# Side-chain replacements in a minibinder against a DUF3194 protein

The target is a DUF3194 domain-containing protein from Methanobacterium. Its binding site consists mainly of an exposed β-strand and a neighbouring helix, and a 90-residue minibinder pairs its own first strand with that strand through backbone hydrogen bonds.

Target sequence: MSKLKRLSSEDLDTISEFTSSAAENFIFKKISKKEVMDFNVDVEMDYEDELNVDVEVHIVFDELSNASNEMAQEAVDHALEELGKFLDDKYRT

Starting binder sequence: SRVAYFLAIFYAGVRDLEEVLRRLRPFAEEVREVGGSTYFRLFIRGLYFDVRVEERRGALKLFIDSPDPELAERQAEALNELMRGRIEAR

All structures and binding changes described here are computed predictions, not experimental observations. Each design makes one replacement in the incumbent, the best binder so far, and is compared with it.

## Ala8Leu

Binder Ala8, in the first strand, forms a backbone hydrogen bond with target Val55. Replacing it with leucine is predicted to be severely damaging. The modelled complex has no reliable arrangement, so no new contacts can be read from it. One possibility is that a larger side chain does not fit where the strands pair.

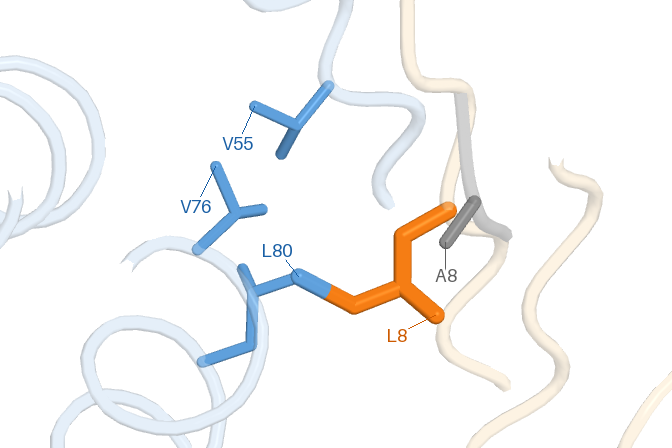
Ala8Leu, with the old side chain in gray, the new one in orange, and target Val55, Val76 and Leu80 in blue. Here and below, any dashes link polar atoms that lie close in one sampled model; some don't hold up in repeat predictions, and the text doesn't count them.

## Arg84His

Arg84, on the binder's second helix, makes a salt bridge with target Asp46. With histidine here, predicted binding is reduced. His84 hydrogen-bonds to target Asn52 instead, and this contact from a shorter, mostly neutral side chain probably cannot make up for the lost charge pair.

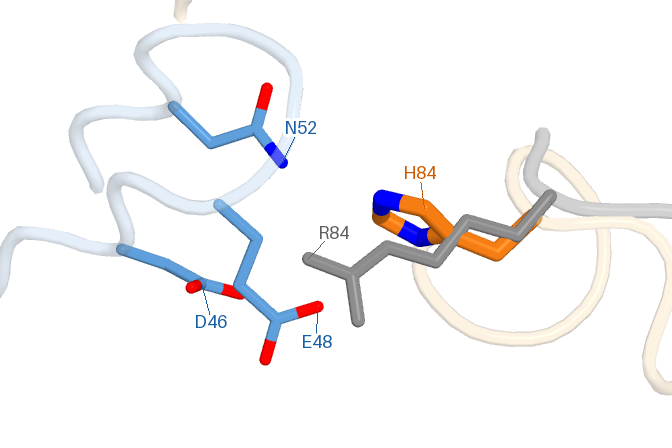
Binder Arg84His with target Asp46, Glu48 and Asn52.

## Asn80Ser

On the same helix, binder Asn80 only grazes target Asn52 and Asp54. The serine design ranks lower than the incumbent. Ser80 has no persistent contact with the target, but the original contacts are too faint to explain the result well.

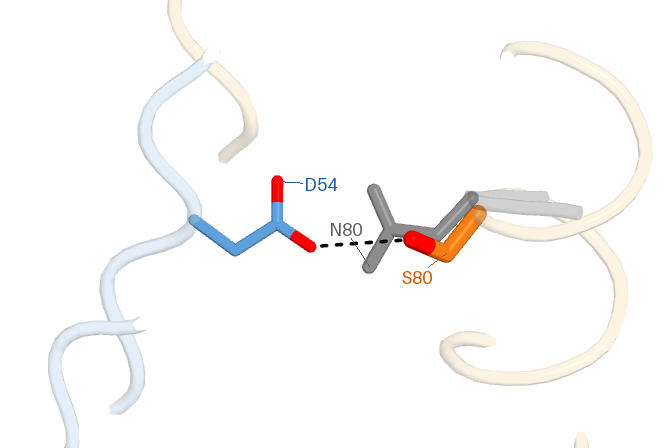
Asn80Ser near target Asp54, with the old binder superimposed on the new pose.

## Phe10Arg

Binder Phe10 pairs its backbone with target Val53 and rests its ring against Val53, Leu80, Leu83 and Leu87. Predicted affinity falls when arginine takes its place.

Arg10 keeps the backbone bond and still touches target Leu80 and Leu83, while binder Lys61 gains a salt bridge with target Asp77. The likely cost comes from trading a ring for a charged group in a hydrophobic patch, close to the target's positive Arg92.

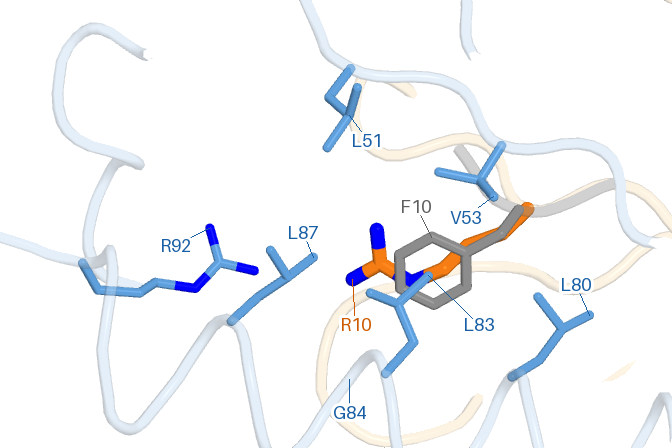
Binder Phe10Arg among target residues including Val53, Leu80, Leu83, Leu87 and Arg92.

## Arg15Pro

Arg15 lies in the loop after the binder's first strand, near target Lys3. Proline at this position is predicted to be advantageous, and the design becomes the incumbent.

Pro15 makes no lasting target contact, but binder Phe10 now packs against target Gly84, and binder Pro69 against target His58. Removing the repulsion between two positive charges plausibly helps, and proline may also stiffen the loop.

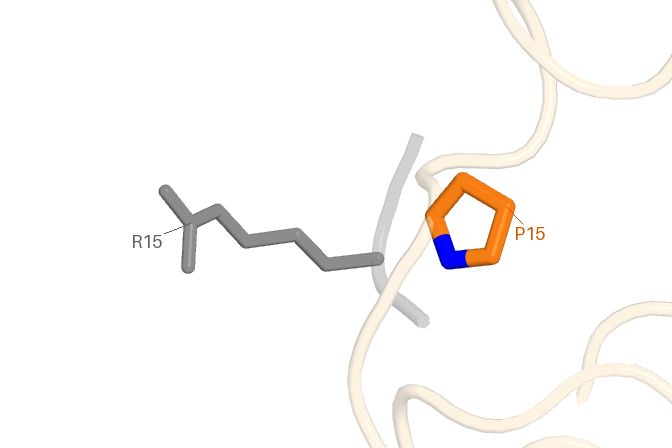
Arg15Pro, with the old binder superimposed on the new pose and no target residue near enough to draw.

## Leu7Arg

In the binder's first strand, Leu7 lies against target Glu56. Arginine improves predicted binding, so it is carried forward alongside Pro15.

Arg7 forms salt bridges with target Asp54 and Glu56. Residues two apart on a strand point to the same face, and a long, positive side chain probably suits this acidic pair better than leucine does. Elsewhere, binder Arg56 gains contact with target Gly84 and a salt bridge to Asp88, while binder Arg57 loses its contacts with target Glu81, Gly84 and Lys85.

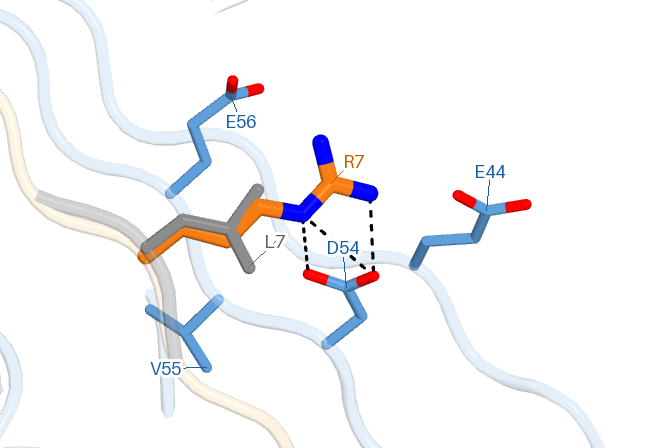
Binder Leu7Arg with target Glu44, Asp54, Val55 and Glu56.

## Arg84Tyr

In the current incumbent, binder Arg84 forms salt bridges with both Asp46 and Glu48 of the target. A tyrosine replacement ranks far lower.

Tyr84 only brushes target Asn52. Binder Arg56 also loses its contacts with target Gly84 and Asp88, and binder Phe63 leaves target Leu80. Together with the histidine design, this suggests that the position needs a positive charge with enough reach to meet the acidic side chains.

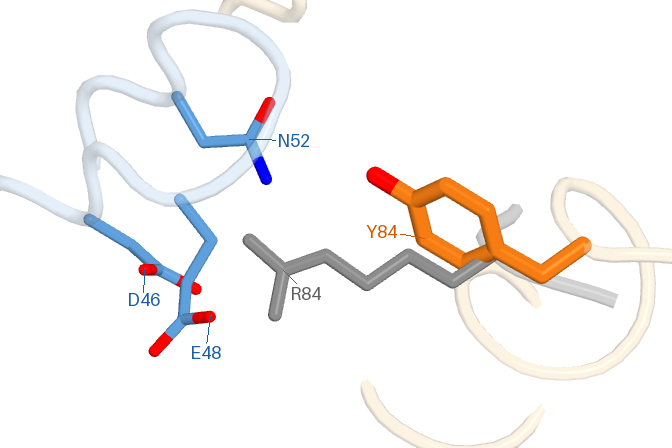
Binder Arg84Tyr with target Asp46, Glu48 and Asn52.

## Pro26Ala

Pro26 sits in the binder's first helix and has no regular contact with the target. Predicted affinity rises with alanine, which joins Arg7 and Pro15 in the incumbent.

Ala26 does not engage the target either, and binder Arg56 loses its packing against target Gly84, so the contacts do not explain the gain. Proline lacks the backbone NH that helices use for hydrogen bonding, and alanine may therefore steady the binder's own fold.

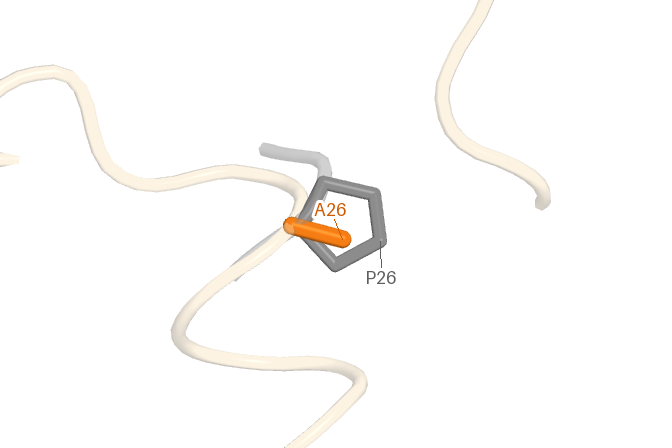
Binder Pro26Ala, with no target residue near enough to draw.

## Ala12Ser

Just past the first strand, binder Ala12 touches target Leu51, and its backbone hydrogen-bonds to both Leu51 and Arg92. Serine leaves predicted binding essentially unchanged, and the incumbent stays.

Ser12 retains these contacts, adds hydrogen bonds to target Glu50 and the Leu51 backbone, and touches target Leu4. Binder Phe10 also gains packing against target Val53. The new polar bonds may do little more than replace bonds to water.

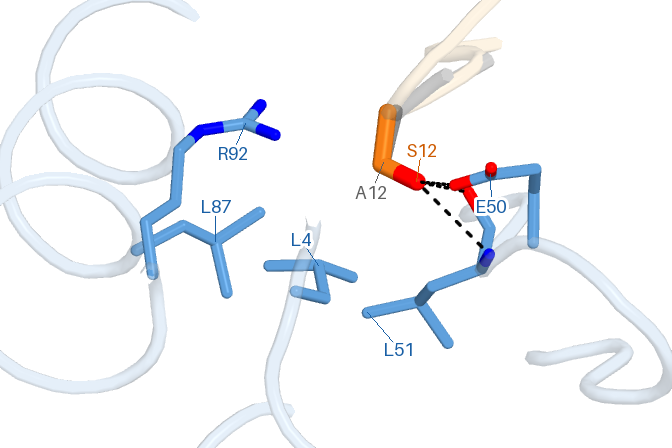
Binder Ala12Ser with target Leu4, Glu50, Leu51, Leu87 and Arg92.

## Ala76Tyr

Ala76, on the binder's second helix, makes only glancing contact with target Asp54. With tyrosine, predicted affinity falls sharply.

Tyr76 finds no stable partner on the target, and binder Arg7 loses its salt bridge to target Glu56. The bulky ring may disturb how the binder sits. That apparently outweighs binder Arg56 regaining target Gly84 and binder Glu54 escaping the like charge of target Asp77.

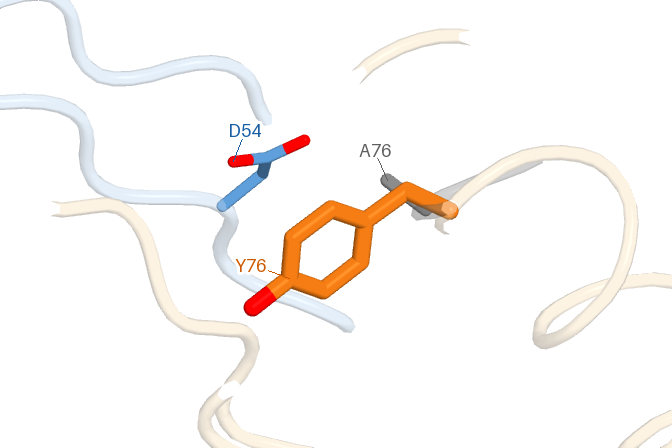
Binder Ala76Tyr with target Asp54.

## Tyr5Lys

Tyr5, in the binder's first strand, lies against target Glu56 and His58 and hydrogen-bonds to Glu56. Lysine here is predicted to be strongly damaging.

Lys5 touches both residues and forms a salt bridge with Glu56, but binder Arg7 loses its own bridge to that residue. Binder Phe10 and Phe63 also lose contact with target Gly84 and Leu80, respectively. Lysine may simply compete for an acid that is already paired, while giving up the ring's broad packing surface.

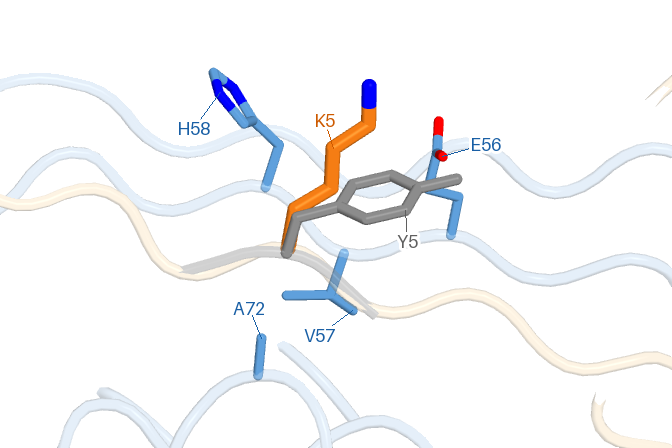
Binder Tyr5Lys with target Glu56, Val57, His58 and Ala72.

## Arg7Glu

Binder Arg7 bridges target Asp54 and Glu56 and also packs against the latter. Reversing its charge with glutamate greatly reduces predicted binding. Glu7 still touches both residues, but now sets a negative charge beside two others. The results for leucine, arginine and glutamate all point to charge complementarity as the deciding factor here.

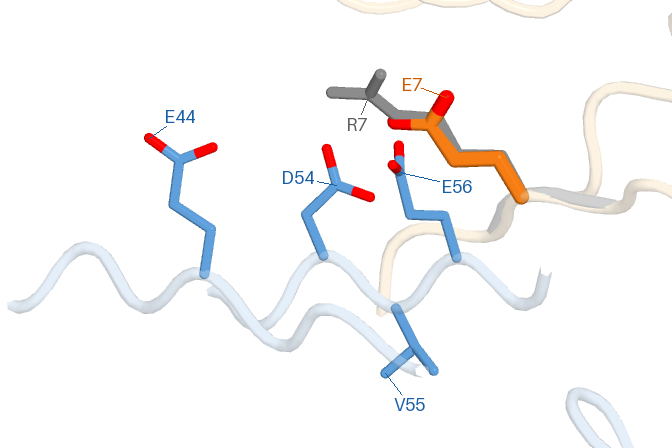
Binder Arg7Glu with target Glu44, Asp54, Val55 and Glu56.

## Phe10Val

The incumbent's Phe10 covers Leu80, Leu83, Gly84 and Leu87 on the target helix. The design with valine ranks much lower.

Val10 preserves the backbone bond to target Val53, but of those helix residues it reaches only Leu80. Binder Arg57 gains contacts with target Glu81 and Gly84, and binder Glu54 no longer sits by target Asp77, yet neither change compensates. Valine is hydrophobic and suits strands, but it seems too short to span this patch.

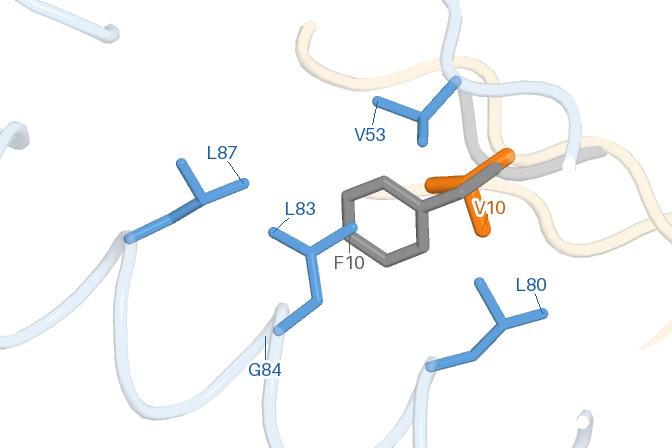
Binder Phe10Val with target Val53, Leu80, Leu83, Gly84 and Leu87.

## Ala8Glu

Binder Ala8 still meets the target through its backbone bond to Val55. Predicted affinity falls steeply when it becomes glutamate.

Glu8 keeps that bond and presses against target Val76 and Leu80, with its charge near target Asp77. Binder Glu54 is no longer close to that aspartate, but binder Phe10 loses target Gly84 and Leu87. Crowding would account for both the leucine and glutamate results, and a poorly placed charge probably adds to the cost here.

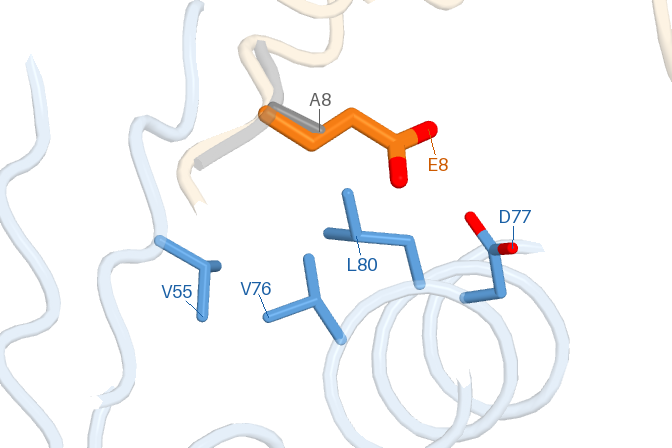
Binder Ala8Glu with target Val55, Val76, Asp77 and Leu80.

## Arg57Met

Arg57, in a binder loop, makes a salt bridge with target Asp88. Methionine is predicted to be tolerated, with no clear gain, and is not carried forward.

Met57 instead touches target Met1 and forms a backbone hydrogen bond with it, while binder Arg56 regains target Gly84. These contacts may roughly offset the lost bridge.

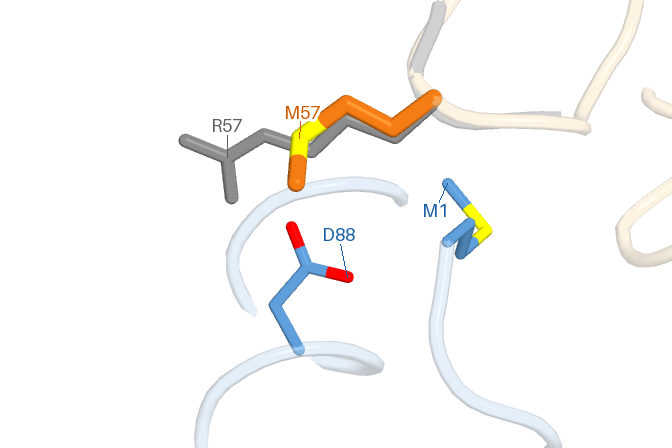
Binder Arg57Met with target Met1 and Asp88.

## Phe10Tyr

Binder Phe10 bonds to the backbone of target Val53 and spreads its ring over target Leu80, Leu83, Gly84 and Leu87. The tyrosine design ranks about level with the incumbent, which is retained.

Tyr10 keeps all these contacts, and binder Arg56 gains packing and a hydrogen bond at the backbone of target Gly84. Set beside arginine and valine, tyrosine suggests that the aromatic ring is what matters, with or without a hydroxyl.

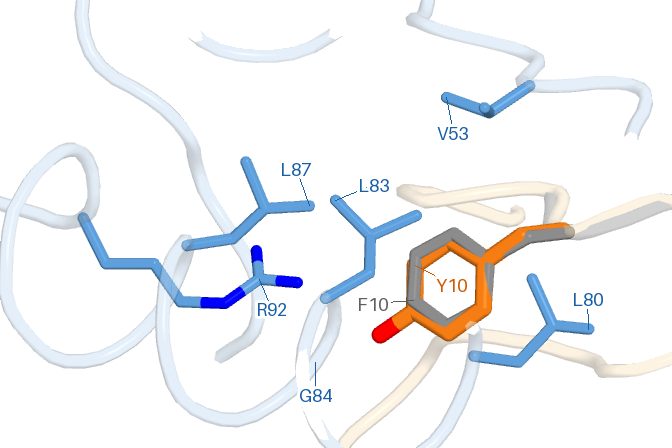
Binder Phe10Tyr with target Val53, Leu80, Leu83, Gly84, Leu87 and Arg92.

## Tyr5Phe

Binder Tyr5 rests on target Glu56 and His58 and shares a hydrogen bond with Glu56. Phenylalanine removes only its hydroxyl. Predicted binding is about the same, so tyrosine stays.

Phe5 loses the hydrogen bond but packs against the same two residues. Given the lysine result, the ring probably supplies most of this position's contribution.

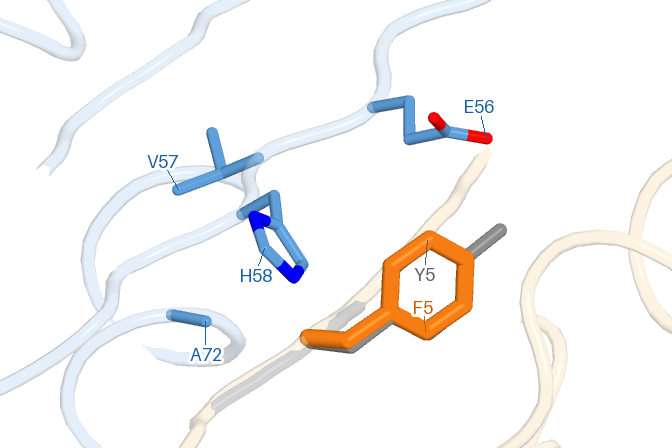
Binder Tyr5Phe with target Glu56, Val57, His58 and Ala72.

## The final design

The best design overall is Leu7Arg+Arg15Pro+Pro26Ala. It ranks far higher than the starting binder, and its interface is predicted with confidence.

Final binder sequence: SRVAYFRAIFYAGVPDLEEVLRRLRAFAEEVREVGGSTYFRLFIRGLYFDVRVEERRGALKLFIDSPDPELAERQAEALNELMRGRIEAR

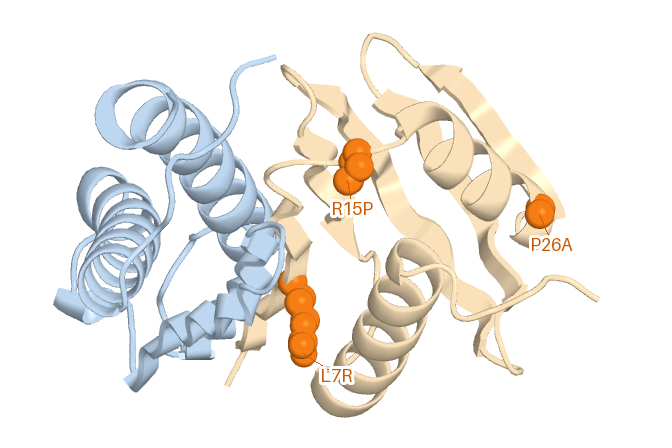
The final complex, with the target in pale blue, the binder in pale orange, and the side chains of Leu7Arg+Arg15Pro+Pro26Ala as orange spheres.

## What this target wants from a binder

The predictions favor an extended strand pairing, in which binder residues 2, 4, 6, 8, 10 and 12 bond to the target backbone from Phe61 back to Leu51. On the side facing the target helix, they favor a small residue such as alanine at position 8 and an aromatic ring at position 10 to cover target Leu80, Leu83 and Leu87. Binder Phe6, Lys61 and Phe63 also pack against this helix, although no replacement tests them.

On the strand's other face, the preferred pattern is an aromatic ring at binder position 5, against target Glu56 and His58, and arginine at position 7 for target Asp54 and Glu56. Arginine is also favored at binder position 84, where it reaches target Asp46. Away from direct contact, the predictions prefer proline to arginine at loop position 15 and alanine to proline at helix position 26.

The replacements to avoid are those that add bulk at binder position 8 or 76, put a negative charge at 7, remove the ring at 5 or 10, remove the charge at 84, or shorten Asn80 to serine. An added hydrogen bond or salt bridge does not by itself raise predicted affinity, so each is best weighed against the contacts it displaces.